Interviewer: The target is a GapS6a family protein from Pseudomonas.

Target sequence: MDFITTGLIASSVYDILKAGLKVTSGELTKRLTRWLKEDVITQALVSEINTLGINDDMSEKAISERLKQSKNISDILDKINSSPAITQSKFNDITQNHSGNGDNIAGNIITINHK

Starting nanobody, numbered sequentially along the chain: QVQLQESGGGLVQPGGSLRLSCAASGRTEGAYSMSWFRQAPGKEREFVATASLIHDSTFYADSVQGRFTVSRDNAKNTVYLQMNSLKPEDTAVYYCAIRIEEGEYYGSSYWGQGTQVTVSS

The predicted pose of the binder on its target:
């Protein structure tokens, strides 16, 4: 798992709503701590989500499609996914054999940065 | 199973221009953005530019604002980076990345091999 998608956001939003909770920065961040912090960009993401008319009658897939249709959501996610915390070494998915990163893919989590 | 092939790097004088290309092939279903990153010797990889594949939006790092333009050719799954007014600090290996939703919850980045850009007198 490399970066945050509308599908992953939708899964968390669905769980929050099914628990009878409001979609807040705190609730979303709790569930997505690998990608999100309680910061200004997460607050912007939550604010935008809450403009989309998402409710607890919607399926996870319907929520995902609603999020995907929003240019503003997509723009915010692209900014999150471009951050150093996401693009650096914590995700050992793709080898950096072209860049000479240190660890092999031999069943380890493959780190993109520093060796 | 996605393959990215970058091209267009080279040696250029300060103030010059280069155009990088990145062609994606293989399974690109579910792709939603293509991005450019760069890594200078001894530095961490840094973001340069992103083109949305599902919207008509682009984003740039502050350091390249107004000098670089990302564009795409949807018919060829190709993204371009037009680099103008190049400076020595733009010297780096430039990587293309494609972001793909795989399965219900996962996003994966696929990276190219990189193309060297060198800006020097």
């Amino acid at each position: 798992m490399d970066f945050i998608t509308t599908g992953l956001i939708a899964s968390s939003v669905y769980d929050i709503l099914k628990a009878g909770l409001k979609v807040t920065s705190g609730e979303l961040t709790k569930r997505l701590t690998r990608w999100l912090k309680e910061d200004v960009i997460t607050q912007a993401l939550v604010s935008e989500i809450n403009t989309l008319g998402i409710n607890d009658d919607m399926s996870e897939k319907a929520i995902s499609e609603r999020l995907k249709q929003s240019k503003n959501i997509s723009d915010i996610l692209d900014k999150i996914n471009s951050s150093p915390a996401i693009t650096q070494s914590k995700f050992n998915d793709i080898t950096q054999n072209h860049s000479g990163n240190g660890d092999n893919i031999a069943g380890n989590i493959i780190t993109i940065n520093h060796k | 199973q996605v393959q990215l092939q970058e091209s267009g790097g080279g040696l250029v004088q300060p103030g010059g221009s280069l155009r990088l290309s990145c062609a994606a092939s293989g399974r690109t279903e579910g792709a939603y953005s293509m991005s450019w990153f760069r890594q200078a010797p001894g530095k961490e990889r840094e973001f340069v530019a992103t083109a949305s594949l599902i919207h008509d939006s682009t984003f740039y790092a502050d350091s390249v604002q107004g000098r670089f333009t990302v564009s795409r050719d949807n018919a060829k799954n190709t993204v371009y980076l037009q680099m103008n007014s190049l400076k020595p600090e733009d010297t780096a290996v430039y990587y293309c990345a494609i972001r793909i939703e795989e399965g219900e919850y996962y996003g994966s980045s696929y990276w190219g091999q990189g193309t060297q850009v060198t800006v020097s007198s």

Designer: Every structure and every change in binding here is computed, not measured.

Interviewer: Does p.Ser57Thr/p.Arg99Tyr/p.Ile100Pro do anything to binding?

Designer: Yes, it is predicted to weaken it. In the parent sequence, our best so far, Ser57 in CDR2 hydrogen-bonds to target Asp75. In CDR3, Arg99 rests against target Phe3 and Asn81, bonding to the latter's backbone, while Ile100 grazes Phe3. The variant has no reliable pose, and no single substitution can be blamed.

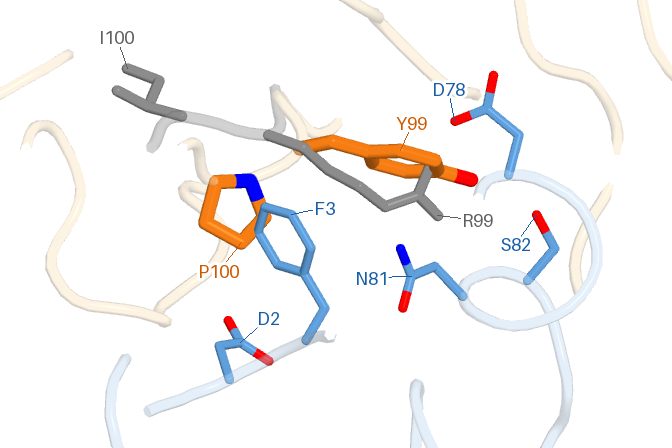
Binder p.Arg99Tyr/p.Ile100Pro near target Phe3 and Asn81, with old side chains gray, new ones orange and target residues blue. Here and below, any dashes link polar atoms that lie close in one sampled model; the text counts only contacts that most of the models share.

Interviewer: Is p.Tyr32Ile/p.Tyr105Leu/p.Ser109Tyr an improvement?

Designer: No, a predicted step backward, with uncertain placement. Tyr32 in CDR1 contacts target Phe3 and hydrogen-bonds to Asn81. In CDR3, Tyr105 touches target Ser11 and bonds to Glu60, and Ser109's backbone bonds to Asp2. Isoleucine and leucine lack tyrosine's hydroxyl, which may contribute.

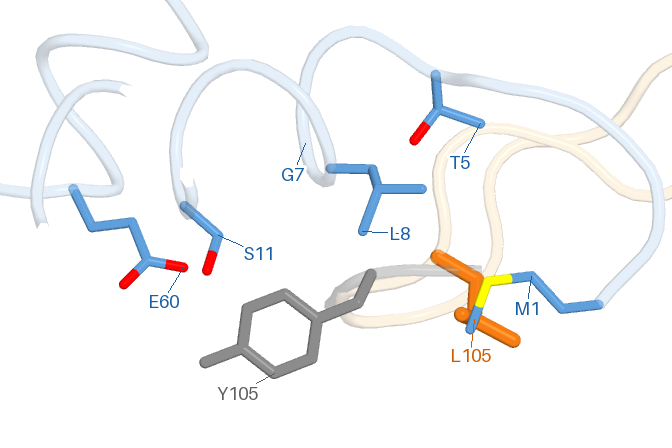
Binder p.Tyr105Leu near target Leu8, Ser11 and Glu60.

Interviewer: What is your best estimate for p.Tyr32Phe/p.Thr50Asp/p.Glu101Ser?

Designer: It weakens binding, by this estimate, and leaves the pose unresolved. It removes Tyr32's hydroxyl and the charge behind Glu101's salt bridge from CDR3 to target Lys68. It also puts an acid in CDR2 where Thr50 brushes target Asp78. Any of these might hurt.

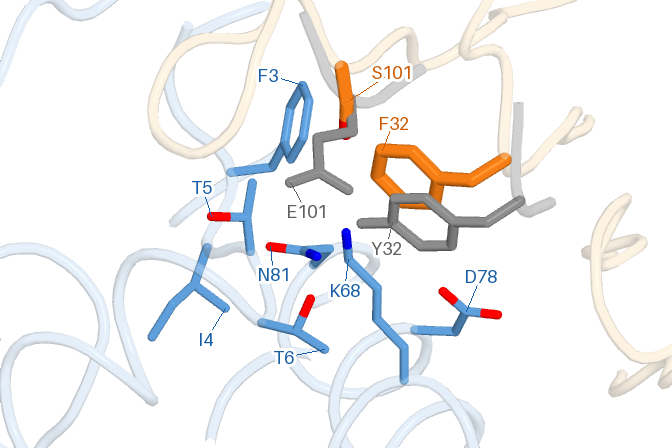
Binder p.Tyr32Phe/p.Glu101Ser near target Phe3, Lys68 and Asn81.

Interviewer: Does p.Ser109Glu lose affinity?

Designer: Yes, affinity is predicted to fall, and the parent sequence stays. Ser109 bonds to target Asp2 through its backbone, which glutamate could also do. Neighbouring acids might repel here, but there is no dependable pose to check.

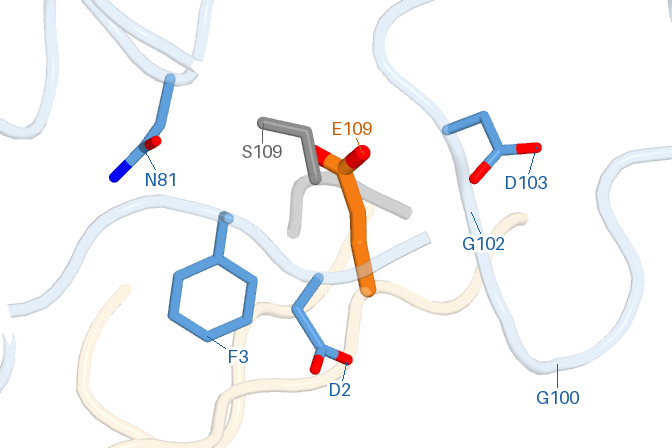
Binder p.Ser109Glu near target Asp2 and Phe3.

Interviewer: Following p.Glu101Asp/p.Glu104Leu/p.Gly107Pro, how does the binder compare?

Designer: It is predicted to bind worse, with no clear docking position. Aspartate shortens the reach toward target Lys68. Glu104 only skims target Gly7, and Gly107 lies lightly along the target's N-terminus, where proline would restrict CDR3's backbone and remove an amide hydrogen. Their effects can't be separated.

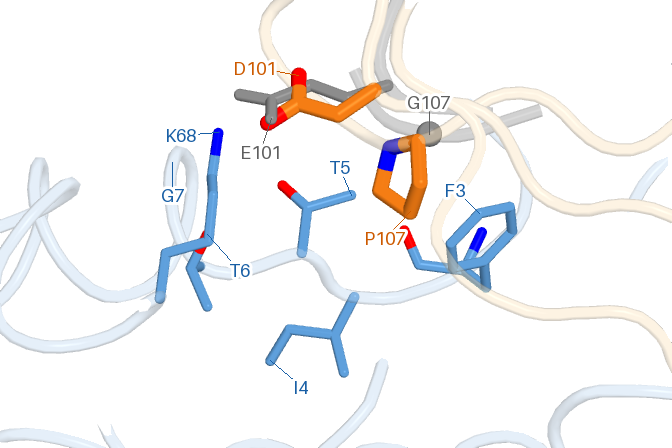
Binder p.Gly107Pro/p.Glu101Asp near target Phe3, Thr5 and Lys68.

Interviewer: If the parent sequence acquires p.Glu104Tyr, which way would binding move?

Designer: Upward, the prediction says, so this becomes the parent sequence. The pose shifts, and where glutamate hardly reached target Gly7, tyrosine lies against Gly7, Glu60 and Ser64. It hydrogen-bonds to Glu60's backbone, and its own backbone bonds to Thr5. A broad, uncharged ring probably suits this acidic spot better.

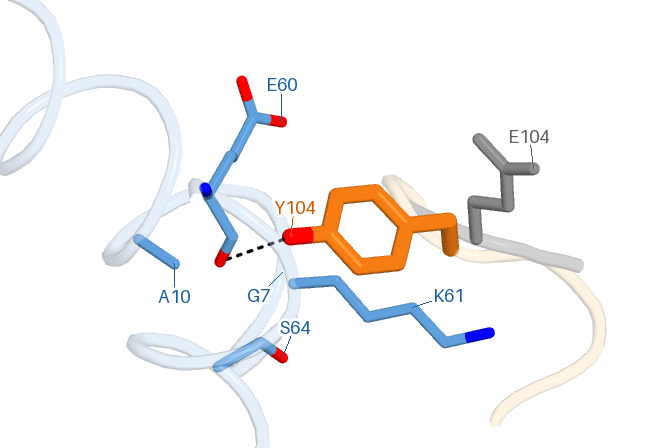
Binder p.Glu104Tyr near target Gly7, Glu60 and Ser64.

Interviewer: With Tyr104 in place, does p.Ser109Glu affect binding?

Designer: Yes, it is predicted to weaken it. Ser109 now bonds to target Asp2 through its side chain as well as its backbone. Glutamate can't donate that side-chain bond, though the variant's own contacts remain uncertain.

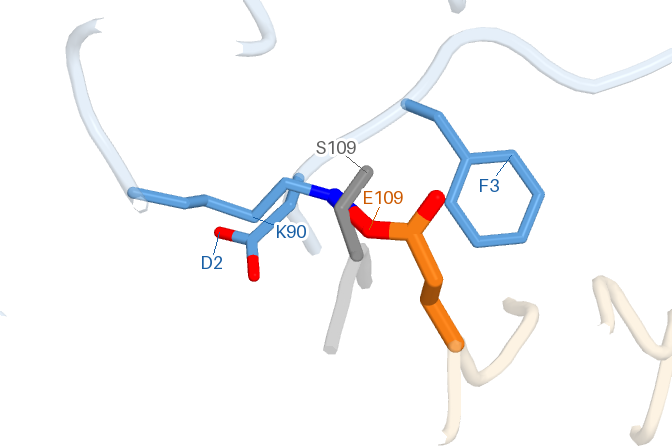
Binder p.Ser109Glu near target Asp2, Phe3 and Lys90.

Interviewer: Is p.Arg99Thr predicted to improve on the parent sequence?

Designer: No, it is a large step backward, without a trustworthy pose. Arg99 leans on target Phe3 and Asn81 and hydrogen-bonds to Ser82 and the Asn81 backbone. Threonine is presumably too short to span them.

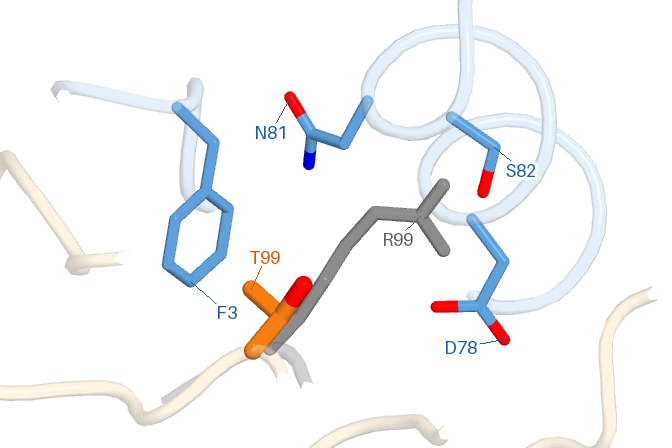
Binder p.Arg99Thr near target Phe3, Asn81 and Ser82.

Interviewer: Would you estimate that p.Phe59Gly strengthens, weakens or preserves binding?

Designer: Weakens, by this estimate. Phe59 in CDR2 covers Asp78 and Lys79 on a target helix. Glycine has no side chain to cover them and may loosen the binder's backbone, although its placement is unclear.

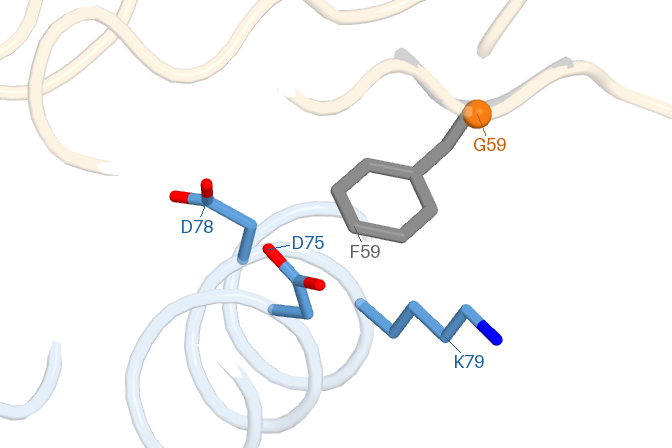
Binder p.Phe59Gly near target Asp78 and Lys79.

Interviewer: Does p.Ser109His cost affinity?

Designer: Yes, a large loss is predicted. A rigid ring replaces the small hydroxyl that bonds to target Asp2. It may fit poorly here, but no credible pose emerges to show how.

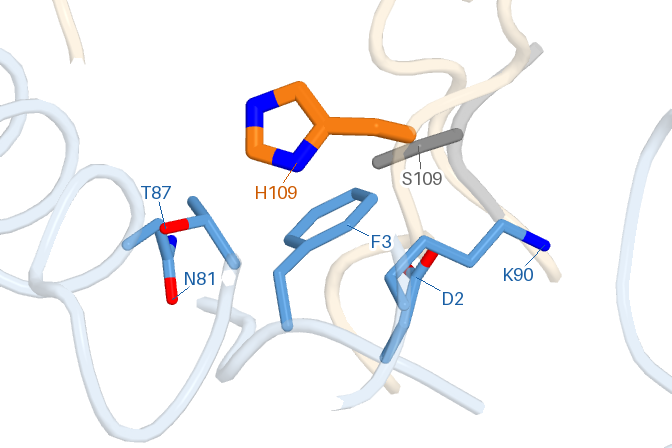
Binder p.Ser109His near target Asp2, Thr87 and Lys90.

Interviewer: How does p.Tyr104Ser compare with the parent sequence?

Designer: It is expected to bind worse, and its pose is uncertain. Serine keeps a hydroxyl but lacks the reach and surface that tyrosine offers target Gly7, Glu60 and Ser64. That suggests shedding glutamate's charge isn't the whole benefit of Tyr104.

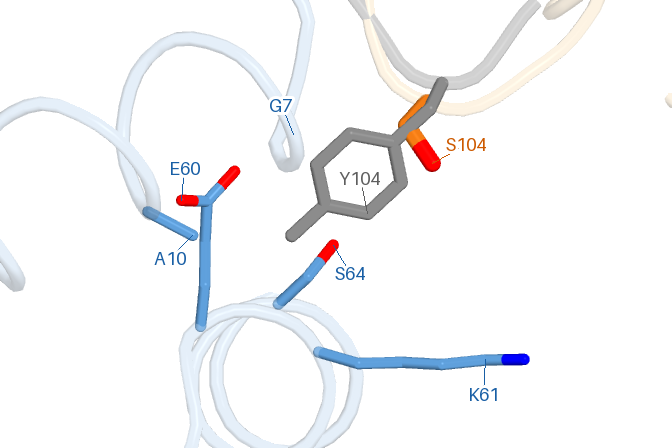
Binder p.Tyr104Ser near target Gly7, Glu60 and Ser64.

Interviewer: Suppose the next round brings p.Phe59Arg. Where does binding go?

Designer: Sharply upward in the prediction, and it is carried forward. Arginine still lies against target Asp78 and Lys79, but adds a salt bridge to Asp78 and hydrogen bonds to its backbone and to Ser82. It seems to combine phenylalanine's coverage with a complementary charge.

The pose shifts too. Binder Thr50 gains a bond to target Asp78, Ser57 meets Lys71, and framework Trp111 meets Thr87. Binder His55 and Ser57 lose their bonds to target Ser74 and Asp75, respectively.

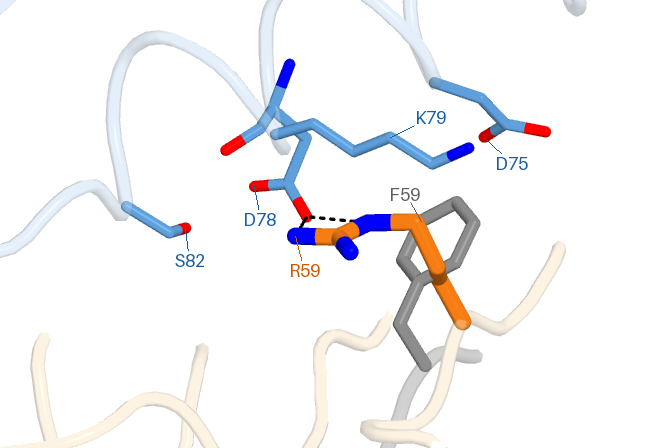
Binder p.Phe59Arg near target Asp78, Lys79 and Ser82.

Interviewer: On this new parent sequence, does p.Ser109Glu do anything?

Designer: Yes, predicted binding weakens. The backbone bond to target Asp2 disappears, and glutamate merely brushes Phe3. In the shifted pose, binder Arg99 loses its bond to target Ser82 and Tyr104 its bond to Thr5. Tyr104 picks up target Lys61 and Trp111 trades Thr87 for Ile112, apparently without compensating.

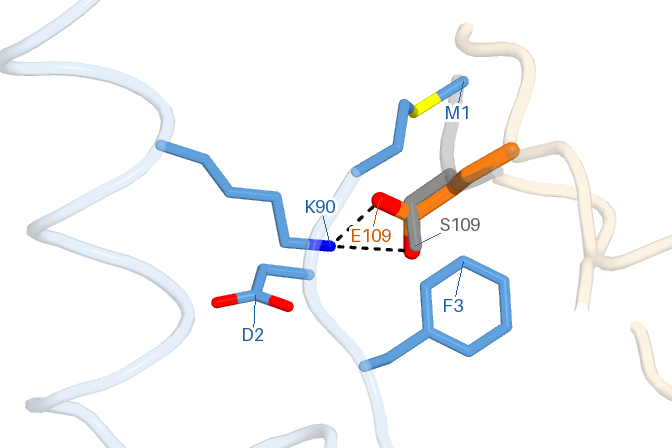
Binder p.Ser109Glu near target Met1, Asp2 and Phe3.

Interviewer: Would p.Arg59Tyr be an improvement?

Designer: No, it is predicted to be much worse, with no convincing pose. Tyrosine offers bulk and a hydroxyl, but cannot reproduce arginine's salt bridge to target Asp78. Positive charge therefore looks important here.

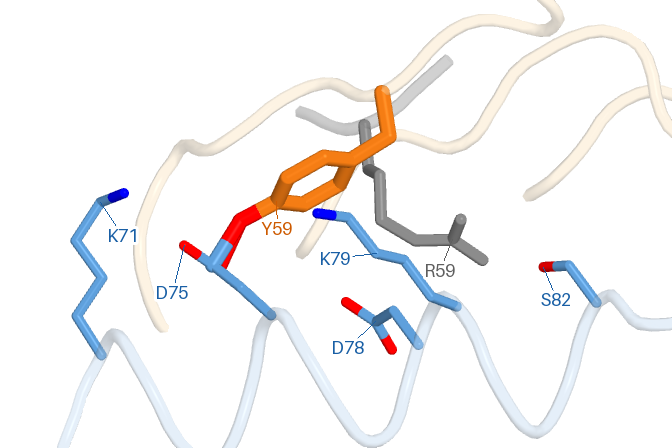
Binder p.Arg59Tyr near target Asp78, Lys79 and Ser82.

Interviewer: What is your estimate for p.Ser109Leu?

Designer: It roughly preserves predicted binding, so the parent sequence stays. The pose moves, exchanging the backbone bond to target Asp2 for contact with Thr87. Those may offset each other, and size alone evidently isn't the obstacle at this position.

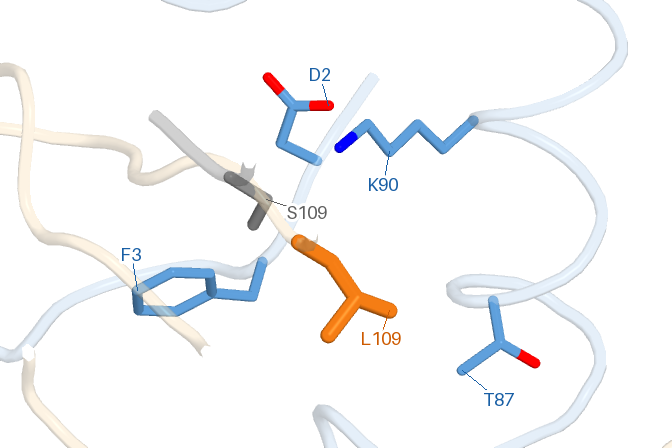
Binder p.Ser109Leu near target Asp2 and Thr87.

Interviewer: Does p.Glu101Pro/p.Ser108Arg/p.Ser109Glu lose affinity?

Designer: No, it gains predicted affinity and becomes the parent sequence. Pro101 gives up glutamate's salt bridge to target Lys68 and only grazes Phe3 and Thr5. Arg108, like serine before it, scarcely touches target Asp2 and Phe3. As the pose adjusts, Glu109 keeps the backbone bond to Asp2, rests against it and forms a salt bridge with target Lys90. Binder Tyr32 also reaches target Thr5.

Since p.Ser109Glu alone was unfavorable, its companions seem to matter. Proline might shape CDR3, or arginine might balance the charge, but neither is isolated.

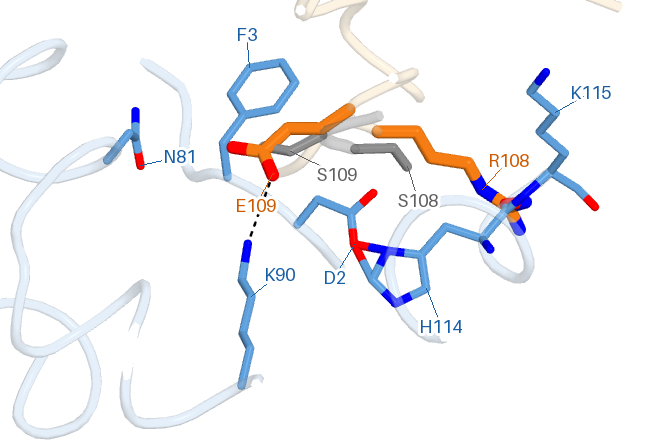
Binder p.Ser109Glu/p.Ser108Arg near target Asp2, Phe3 and Lys90.

Interviewer: Following p.His55Gln, how does the binder compare?

Designer: It is predicted to bind far worse. Glutamine keeps this CDR2 position's bond to the target Lys68 backbone and its contacts with Lys71 and Ser74, but loses Gln69. With the shift, binder Ser57 leaves target Lys71 and framework Arg45 loses its bond to Gln88, while Trp111 gains Ile94. The ring may help seat the binder, though these modest changes don't fully explain so large a drop.

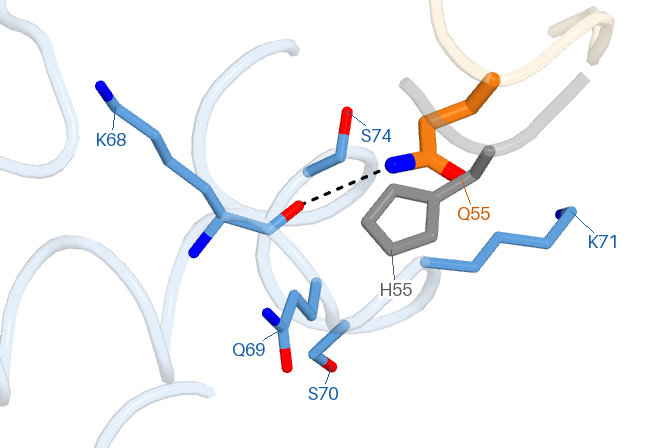
Binder p.His55Gln near target Lys68, Gln69, Lys71 and Ser74.

Interviewer: If the parent sequence acquires p.Tyr104Arg, which way does binding move?

Designer: Probably nowhere; the prediction stays flat, and tyrosine is retained. In this parent sequence, Tyr104's only notable contact is its backbone bond to target Thr5. Arginine keeps that and adds a salt bridge to Glu60 in a shifted pose. The cost of pulling water off both charges may cancel the benefit.

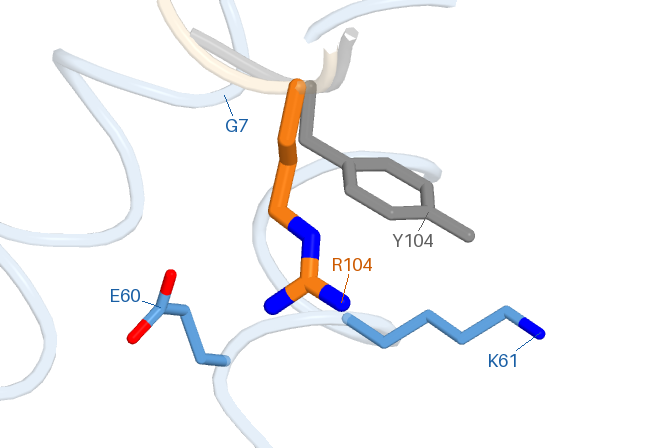
Binder p.Tyr104Arg near target Gly7, Glu60 and Lys61.

Interviewer: Which design comes out best overall?

Designer: The one carrying p.Phe59Arg/p.Glu101Pro/p.Glu104Tyr/p.Ser108Arg/p.Ser109Glu. It is predicted to bind far better than the starting nanobody, with a confidently modelled interface.

Final sequence: QVQLQESGGGLVQPGGSLRLSCAASGRTEGAYSMSWFRQAPGKEREFVATASLIHDSTRYADSVQGRFTVSRDNAKNTVYLQMNSLKPEDTAVYYCAIRIPEGYYYGREYWGQGTQVTVSS

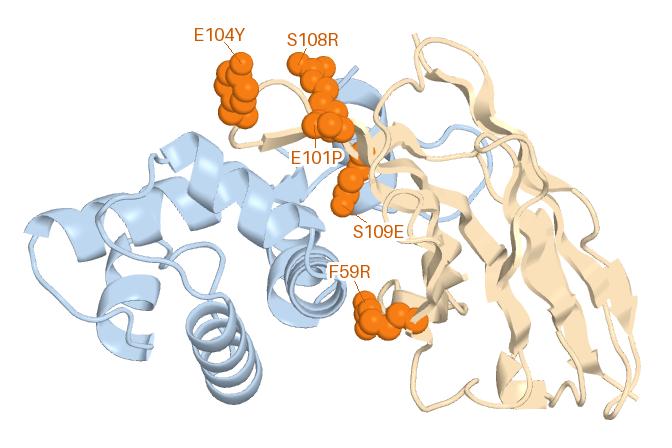
The whole final complex, with the target pale blue, the binder pale orange and side chains that differ from the start as orange spheres.

Interviewer: What does this target want from a binder?

Designer: The predictions favor arginines at binder positions 59 and 99, both forming salt bridges with target Asp78 in the final model. They also favor histidine at 55, against the target's Lys68 to Ser74 stretch.

CDR3 follows the target's N-terminus, with the backbones of Tyr104, Tyr105, Gly107 and Glu109 bonding to target Asp2, Phe3 and Thr5. Binder Tyr32, Tyr105 and Tyr106 add aromatic contacts, though none is tested alone. Position 104 appears to suit a large, non-acidic side chain, either tyrosine or arginine. Glutamate at 109 is favored only alongside Pro101 and Arg108, where it reaches target Lys90.

The predictions argue against threonine at 99, serine at 104, glycine or tyrosine at 59, glutamine at 55, and histidine or an unaccompanied glutamate at 109.